# An antibody Fv against a bacterial helix-turn-helix domain protein

A serine near the end of a helix was the most distinctive residue of this site, held by the antibody through both packing and backbone hydrogen bonds. It belonged to the target, a bacterial helix-turn-helix domain protein. All structures here were computed, and the effects on binding were estimated from them without any experimental test.

Target sequence: MAGIRAARLDRSPRLQRVLELLSDGRWYSTLDIVIGAGVCAVNSCIAELRANGIPVVCRRVGRERFEYRIGSSDGRA

Starting design: VH: QVQLVQSGAEVKKPGASVKVSCKGSGYTFTDTSIHWVRQAPGQRLEWIGEINPKDGTTRYNQKFKGRVTLTVDISASTAYMELSSLRSEDTAVYYCARDKKALVFFDIWGQGTLVTVSS VL: DVVMTQSPLSLPVTPGEPASISCRSSQSLLGGLGLDSLNWYLQKPGQSPQLLIYGGYIRKSGVPDRFSGSGSGTDFTLKISRVEAEDVGVYYCMQALQYPFTFGQGTKVEIK

Modelled complex:
């Protein structure tokens, strides 16, 4: 359950901007998300999206370099 | 600016074919899929099919029973819909639309192409 | 095919008043990503459809906050808190869970 520290997706423009950026299923770096979604605290946004049930996955692509995307569940029938 | 621009209106006789083009600009064409949707006069929107420009994979609404063919020309950033064996009930406005893929929604639509089928 | 049913089909409104549009699907639209595969489009007179809401309730960027989506599973609602003249047109819900993707009949919103 999202507590007072996780914003609700339906009421959070910043979380919706991150979600919309990730909506094509591509991998995005932290910097890509800062620039593309206009947010500062990427790790917090990702944690909050997860608390809202969005399956954001992370991969390591270098020393202290990470990328994010919406996880594949193959939700299309 | 992201946009989809379609070819102009067509008038066809029954039994003919029509090929409608949809040119994407302002974005990387292969990052998204293109869907085709039509709207007959006074009717609801009806999904025709989709094509993934990256690998050419297609999916069709079986209602069209192989009369529709979707293709792309990646170098021209253009998708095509060909509908054959036209009938008067195929008279409609045909739209192309961009799908964001991981979350399926059509965020950008072409302006529409009126195809009129009449004897 | 998943059948999408909208009500009402015609909705005359007075400017400044709220409007509410219902959409029901013949089966659950909850997808594997934890969002309902339900979108709302507006087709203004003489224009192409434009996306308003996706995931059941998420406003597309640039869509005014007077539009809100709610519901889950099989029953969904689009609300306009205060209808403006530019909101006239036909509203469609669409399911994107199962092929073929299908639309509701449309709800024509017009100023009375």
């Amino acid at each position: 359950m999202a507590g007072i520290r996780a914003a609700r997706l339906d009421r959070s423009p910043r979380l919706q901007r991150v979600l919309e950026l990730l909506s094509d299923g591509r991998w995005y770096s932290t910097l890509d998300i800062v620039i593309g979604a206009g947010v500062c605290a990427v790790n917090s946004c990702i944690a909050e999206l997860r608390a809202n049930g969005i399956p954001v996955v992370c991969r390591r692509v270098g020393r202290e370099r990470f990328e994010y995307r919406i996880g594949s569940s193959d939700g299309r029938a | 600016q992201v946009q989809l621009v379609q070819s102009g209106a067509e008038v066809k006789k029954p039994g003919a074919s029509v090929k409608v083009s949809c040119k994407g600009s302002g974005y990387t064409f292969t990052d998204t899929s293109i869907h085709w949707v039509r709207q007959a006069p006074g009717q609801r929107l009806e999904w025709i099919g989709e094509i993934n420009p990256k690998d050419g994979t297609t999916r069709y609404n079986q209602k069209f029973k192989g009369r529709v063919t979707l293709t792309v020309d990646i170098s021209a950033s253009t998708a095509y819909m060909e509908l054959s064996s036209l009938r008067s009930e195929d008279t409609a406005v045909y739209y192309c639309a961009r799908d964001k893929k991981a979350l399926v929604f059509f965020d950008i639509w072409g302006q529409g192409t009126l195809v009129t089928v009449s004897s | 095919d998943v059948v999408m049913t909208q009500s009402p089909l015609s909705l005359p409104v007075t400017p400044g008043e709220p409007a509410s549009i219902s959409c029901r699907s013949s089966q659950s639209l909850l997808g594997g990503l934890g969002l309902d595969s339900l979108n709302w489009y507006l087709q203004k007179p003489g224009q192409s459809p434009q996306l308003l809401i996706y995931g059941g309730y998420i406003r597309k960027s640039g869509v005014p906050d007077r539009f809100s989506g709610s519901g889950s599973g099989t029953d969904f609602t689009l609300k306009i808190s205060r209808v403006e003249a530019e909101d006239v047109g036909v509203y469609y819900c669409m399911q994107a869970l199962q092929y073929p993707f299908t639309f509701g009949q449309g709800t024509k919103v017009e100023i009375k």

Numbering runs sequentially along each chain, without an antibody numbering scheme. The serine, target S23, met heavy-chain CDR-H3. To one side, heavy-chain CDR-H1 reached target R26. Light-chain CDR-L1 covered target I54, P55 and I70, while CDR-L2 faced target L9, D10, Q16 and E20. Each design was compared with the current lead, initially the starting design, and a mutation was carried forward only if it came out ahead.

## The heavy-chain loops near target D24 and R26

Heavy-chain K101->S, in CDR-H3, scored below the current lead. The lysine had only grazed target S23 and D24, yet with serine the complex could not be modelled with confidence. Such slight contacts did not explain the loss, which may have reflected the missing charge or length of the side chain.

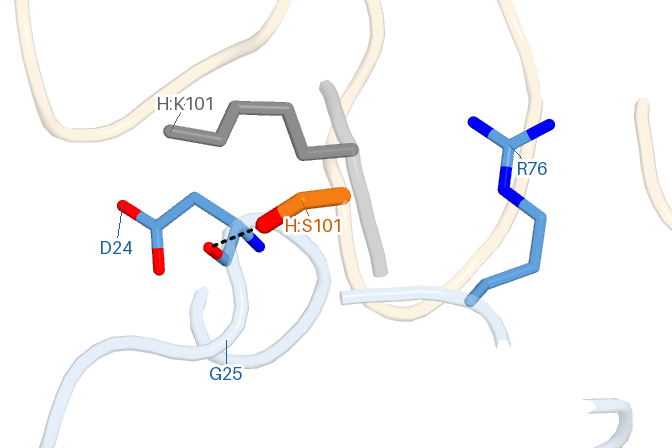
Heavy-chain K101->S, with the old side chain in gray, the new one in orange, and target D24, G25 and R76 in blue. Each close-up shows one of several predicted models, with close polar atoms joined by dashes; the text goes by what most predictions agree on, which may be fewer bonds.

Heavy-chain D31->S, in CDR-H1, left predicted binding about the same. Aspartate had lain against target R26 and formed a salt bridge with it, whereas serine just brushed target D24 and R26. The salt bridge apparently contributed little overall, as can happen when charged groups must shed water to pair.

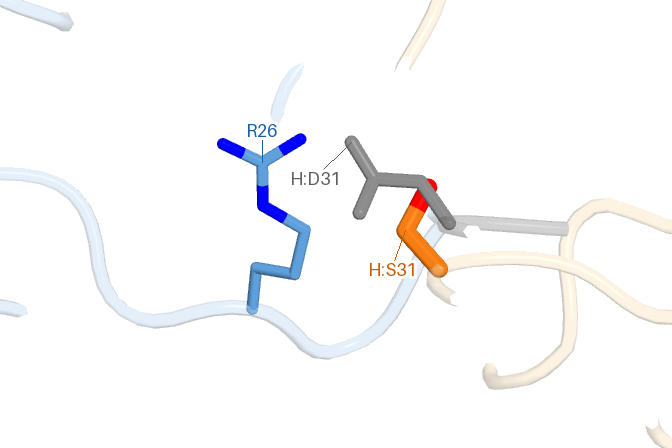
Heavy-chain D31->S beside target R26.

## The light chain at target E20 and I54

Light-chain K60->Q, in CDR-L2, was predicted to impair binding. Lysine had rested against E20 on the target helix and made a salt bridge to it. The glutamine design gave no reliable binding geometry. Glutamine is polar but neutral, so losing the charge opposite the glutamate was a plausible cause.

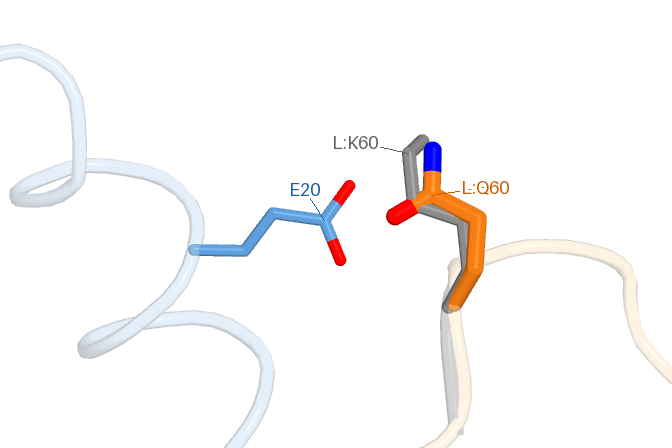
Light-chain K60->Q near target E20, with the variant laid onto the earlier design's pose.

The CDR-L1 mutation light-chain L35->I came out behind in the prediction. Leucine had made a hydrophobic contact with target I54, and with isoleucine the antibody's placement became uncertain. These side chains are equal in size, which suggested that shape mattered: isoleucine branches at the beta carbon, closer to the backbone.

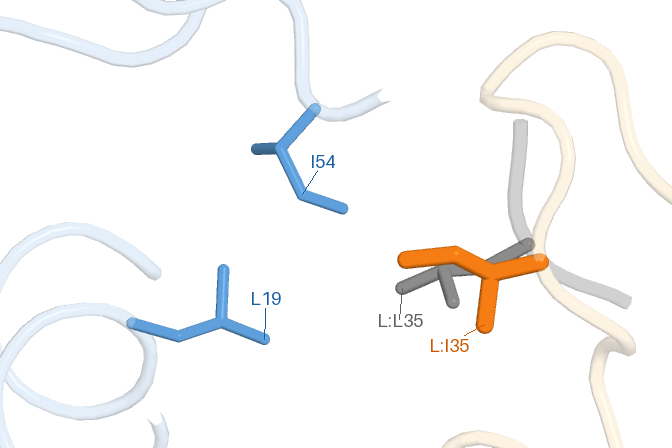
Light-chain L35->I with target L19 and I54.

## The margins of the heavy-chain contact

Heavy-chain T32->S, in CDR-H1, scored about level with the current lead. Neither residue kept a steady contact with the target. The mutation preserved a hydroxyl and removed a methyl group that seemed to have no role at the interface.

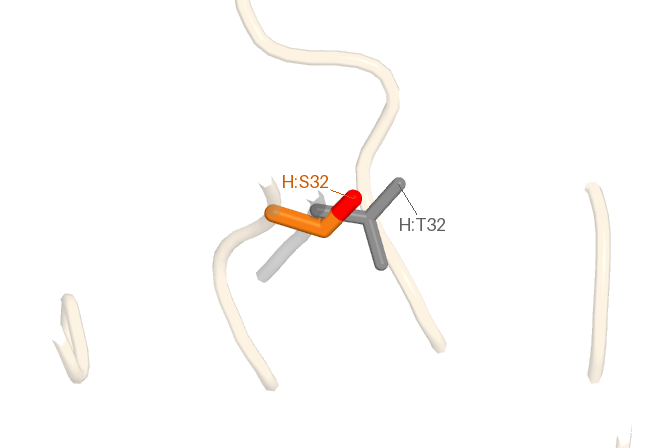
Heavy-chain T32->S, with no target residue close enough to be drawn.

Heavy-chain K101->E came out far behind in the prediction. Lysine had sat at the fringe of target S23 and D24, and glutamate yielded no trustworthy model of the complex. Together with the serine design, this suggested an electrostatic effect: removing the positive charge was unfavorable, and reversing it was much more so. Repulsion from the acidic target D24 would fit, since charges act beyond direct contact.

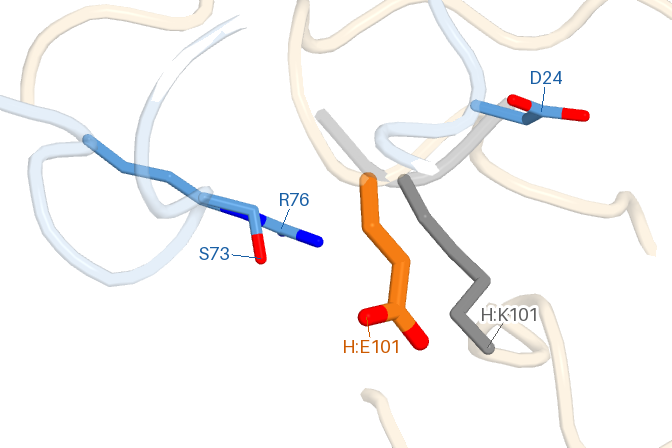
Heavy-chain K101->E with target D24, S73 and R76.

## The light-chain face along the helix and its neighboring loops

Light-chain Y57->K, in CDR-L2, was expected to hurt binding. Tyrosine had leaned on L9 and D10 in a target loop, while the lysine design could not be placed reliably. Although lysine can pair with aspartate, a broad aromatic surface may have suited this partly hydrophobic spot better than a flexible, charged chain.

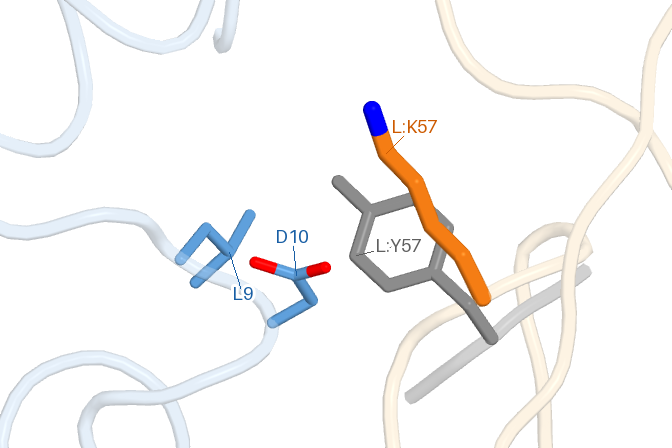
Light-chain Y57->K beside target L9 and D10.

With light-chain L35->V, the design scored below the current lead. The model was too uncertain to show what replaced leucine's contact with target I54. Valine is shorter than leucine and, like isoleucine, beta-branched. Both results pointed to a need for leucine's particular shape, beyond hydrophobicity alone.

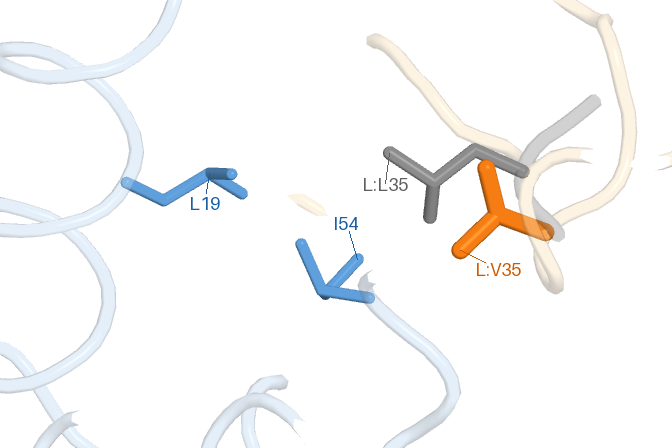
Light-chain L35->V with target L19 and I54.

Light-chain I58->Y, in CDR-L2, was predicted to impair binding. Isoleucine had sat against Q16 on the target helix, and no dependable arrangement emerged for tyrosine. The larger ring may have been hard to accommodate there, although this remained an inference.

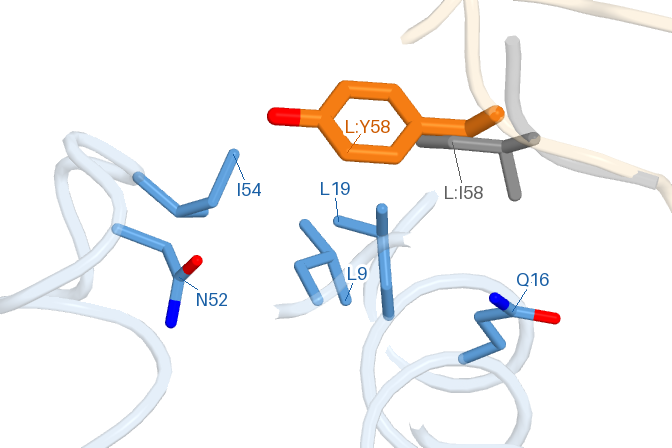
Light-chain I58->Y among target L9, Q16, L19, N52 and I54.

Light-chain S61->T, in the same loop, made little difference to the prediction. Serine had hydrogen-bonded to target E20 through both its backbone and its side chain, and threonine did likewise. With the hydroxyl preserved, the extra methyl group seemed to be tolerated without adding anything.

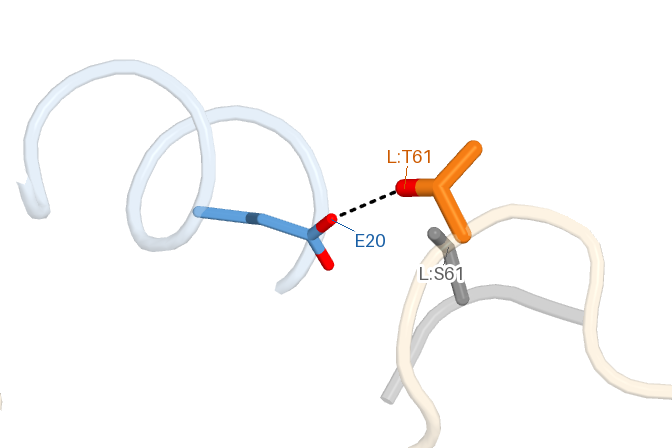
Light-chain S61->T beside target E20.

## The CDR-H3 backbone at target S23

Heavy-chain A102->V came out roughly even with the current lead. Valine kept alanine's backbone-to-backbone hydrogen bond with target S23 and added packing against target S23 and I70. Meanwhile, neighboring heavy-chain L103 lost its own contact with target I70, so gain and loss may have cancelled.

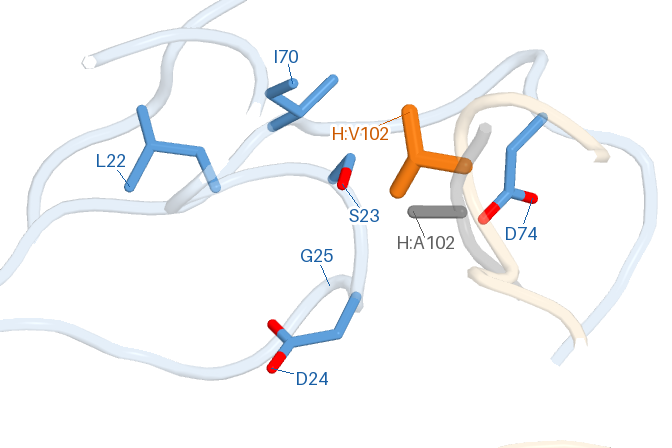
Heavy-chain A102->V with target L22, S23, D24, G25, I70 and D74.

Heavy-chain A102->Q came out behind in the prediction. Alanine had bonded to the backbone of target S23, but the glutamine design had no convincing docked structure. A long polar side chain may have been difficult to fit where the two backbones approached so closely.

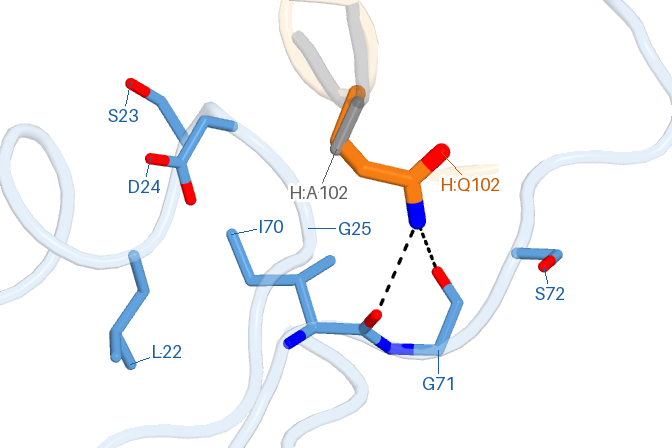
Heavy-chain A102->Q with target L22 through G25 and I70 through S72.

## The edges of the light-chain loops

Light-chain R59->P, in CDR-L2, was predicted to improve binding, and this design became the current lead. Arginine had only skimmed target Q16 and E20, whereas proline settled against Q16. Proline's ring offers a compact packing surface and restricts the backbone, so it may also have steadied the loop against the helix. Unlike the adjacent light-chain K60, the arginine had no salt bridge to lose.

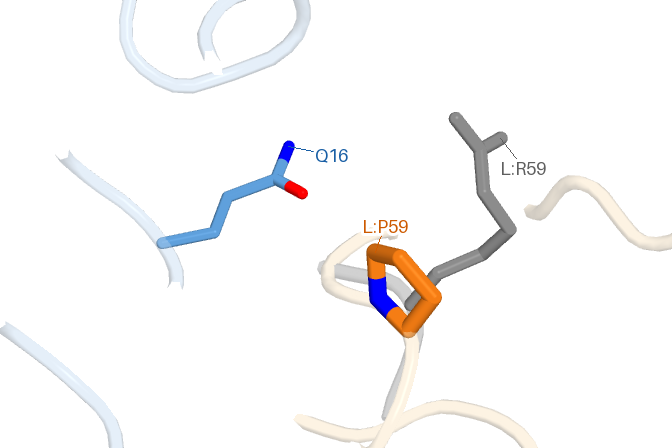
Light-chain R59->P beside target Q16.

Light-chain G32->S, in CDR-L1, scored about the same as the current lead, which now carried the proline. Glycine had made glancing contact with target D74, and serine made no lasting contact at all. The added hydroxyl apparently found no partner on the target, and glycine stayed.

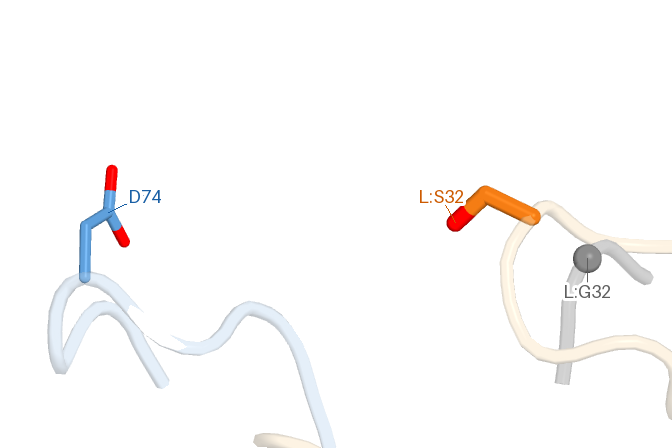
Light-chain G32->S near target D74.

## CDR-H3 between the target helix and strand

Heavy-chain L103->I scored far above the current lead and was carried forward alongside light-chain P59. Isoleucine retained leucine's packing against target L19 and S23 and its backbone hydrogen bond with S23, but gave up the contact with I70 on the target strand.

Other contacts changed around it. Heavy-chain K100 gained a hydrogen bond to the backbone of target E20, heavy-chain A102 came against target D24, and light-chain P59 reached target D10, while light-chain Y57 left target L9. Beta branching may have favored a loop shape that seated the antibody better along the helix. The same exchange had scored poorly at light-chain position 35, a reminder that a conservative mutation depends on its surroundings.

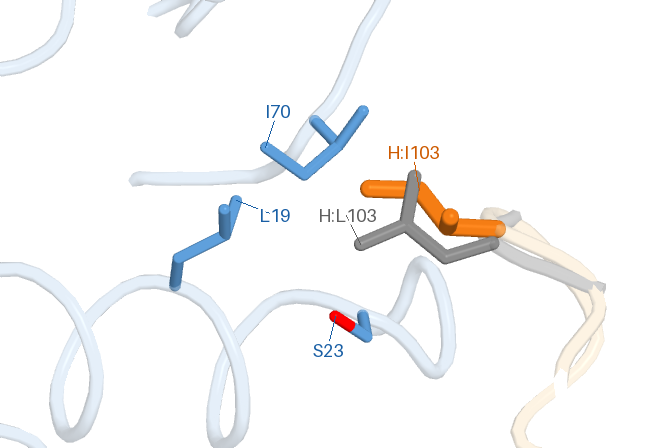
Heavy-chain L103->I with target L19, S23 and I70.

Heavy-chain A102->H was expected to hurt binding. Histidine preserved alanine's backbone bond with target S23 and its contact with D24, added packing against target G25 and I70, and hydrogen-bonded to the I70 backbone. However, heavy-chain K100 lost its backbone-to-backbone hydrogen bond with target D24. The ring's new contacts seemed insufficient to repay the disturbance to the loop.

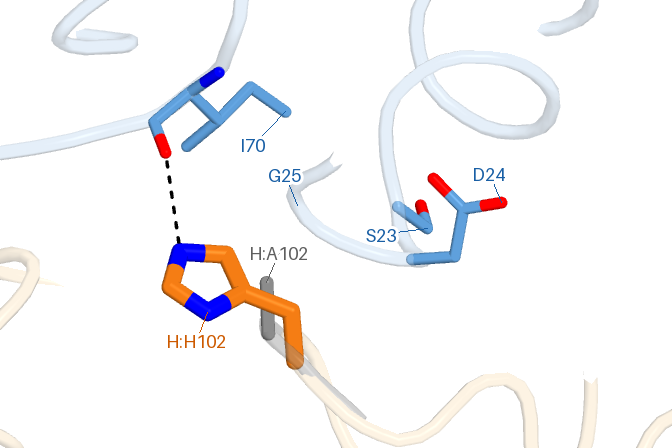
Heavy-chain A102->H with target S23, D24, G25 and I70.

Heavy-chain A102->V, now in a design carrying heavy-chain I103 and light-chain P59, scored below the current lead. Valine kept the contacts with target S23 and D24 and reached G25 and I70, but the antibody shifted on the target. Heavy-chain K100 lost its hydrogen bond to target E20, and light-chain Y54 parted from target L19. Light-chain I58 moved from target L9 to Q16, and heavy-chain V104 met target R76.

Valine had been neutral in the starting design, so the revised interface apparently had less tolerance for bulk here. Alanine stayed.

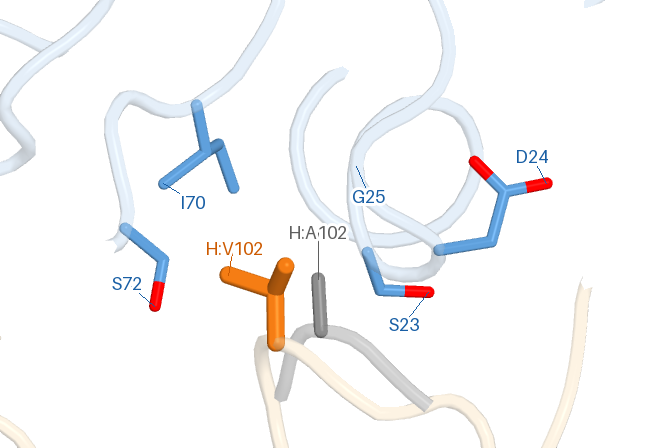
Heavy-chain A102->V with target S23, D24, G25, I70 and S72.

## CDR-H1 at target R26

Heavy-chain D31->W came out ahead in the prediction and was kept in the current lead. Tryptophan gave up aspartate's salt bridge but still lay against target R26. A broad aromatic ring can cover an arginine and engage it in a cation-pi interaction, which offered a plausible explanation. This also fitted the neutral serine result: the negative charge seemed dispensable, while a larger packing surface added something.

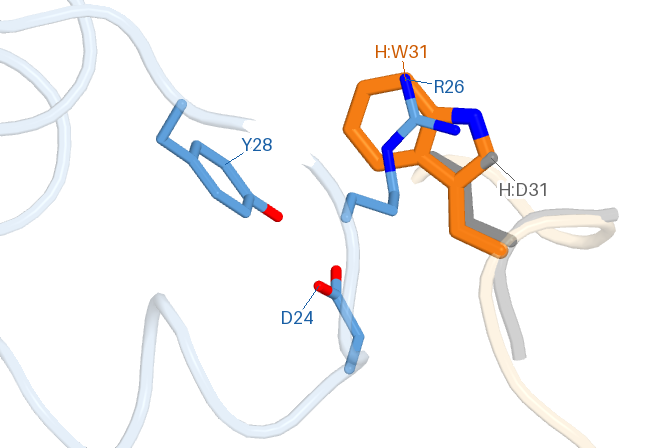
Heavy-chain D31->W with target D24, R26 and Y28.

## The interface as a whole

The best design overall combined light-chain R59->P, heavy-chain L103->I and heavy-chain D31->W. It came out far ahead of the starting design in the prediction, and its interface was modelled with confidence.

Final design: VH: QVQLVQSGAEVKKPGASVKVSCKGSGYTFTWTSIHWVRQAPGQRLEWIGEINPKDGTTRYNQKFKGRVTLTVDISASTAYMELSSLRSEDTAVYYCARDKKAIVFFDIWGQGTLVTVSS VL: DVVMTQSPLSLPVTPGEPASISCRSSQSLLGGLGLDSLNWYLQKPGQSPQLLIYGGYIPKSGVPDRFSGSGSGTDFTLKISRVEAEDVGVYYCMQALQYPFTFGQGTKVEIK

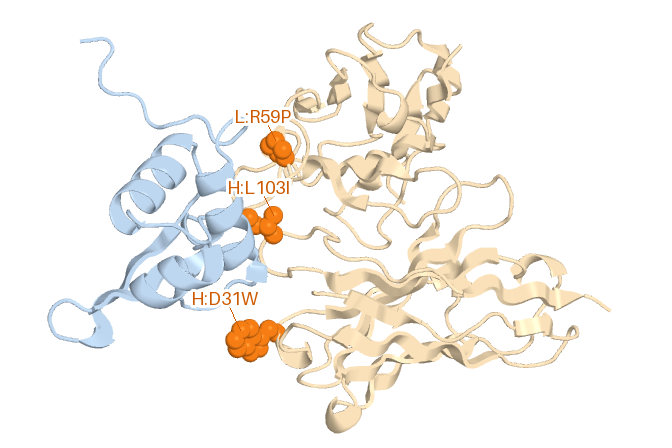
The whole final complex, with the target in pale blue, the antibody in pale orange, and the side chains that differ from the start as orange spheres.

At the center of the site, the predictions favored a CDR-H3 loop fitted closely to the end of the target helix. Heavy-chain A102 and I103 bonded backbone to backbone with target S23, and heavy-chain F105 rested against it. Heavy-chain K100 hydrogen-bonded to the backbone at target E20 and D24. Among the heavy-chain residues compared, the preferred choices were a positive lysine at 101, a small alanine at 102, a beta-branched isoleucine at 103, and an aromatic tryptophan at 31 facing target R26.

In the light chain, the predictions favored well-matched hydrophobic shapes, with polar partners around target E20. Light-chain L33 covered target P55 and I70, light-chain L35 met target I54, and the framework residue Y54 lay across target L19 and E20. In CDR-L2, Y57 hydrogen-bonded to the backbone of target N52, I58 touched target L9 and L19, and P59 rested on target D10 and Q16. Either serine or threonine at light-chain 61 served target E20. Lysine was preferred to glutamine at light-chain 60, although its salt bridge was not among the final contacts.

The predictions disfavored serine and especially glutamate at heavy-chain 101, added bulk at heavy-chain 102, beta branching at light-chain 35, lysine at light-chain 57 and tyrosine at light-chain 58. They also favored preserving the hydrogen bonds to the target backbone around S23 over gaining side-chain contacts at their expense.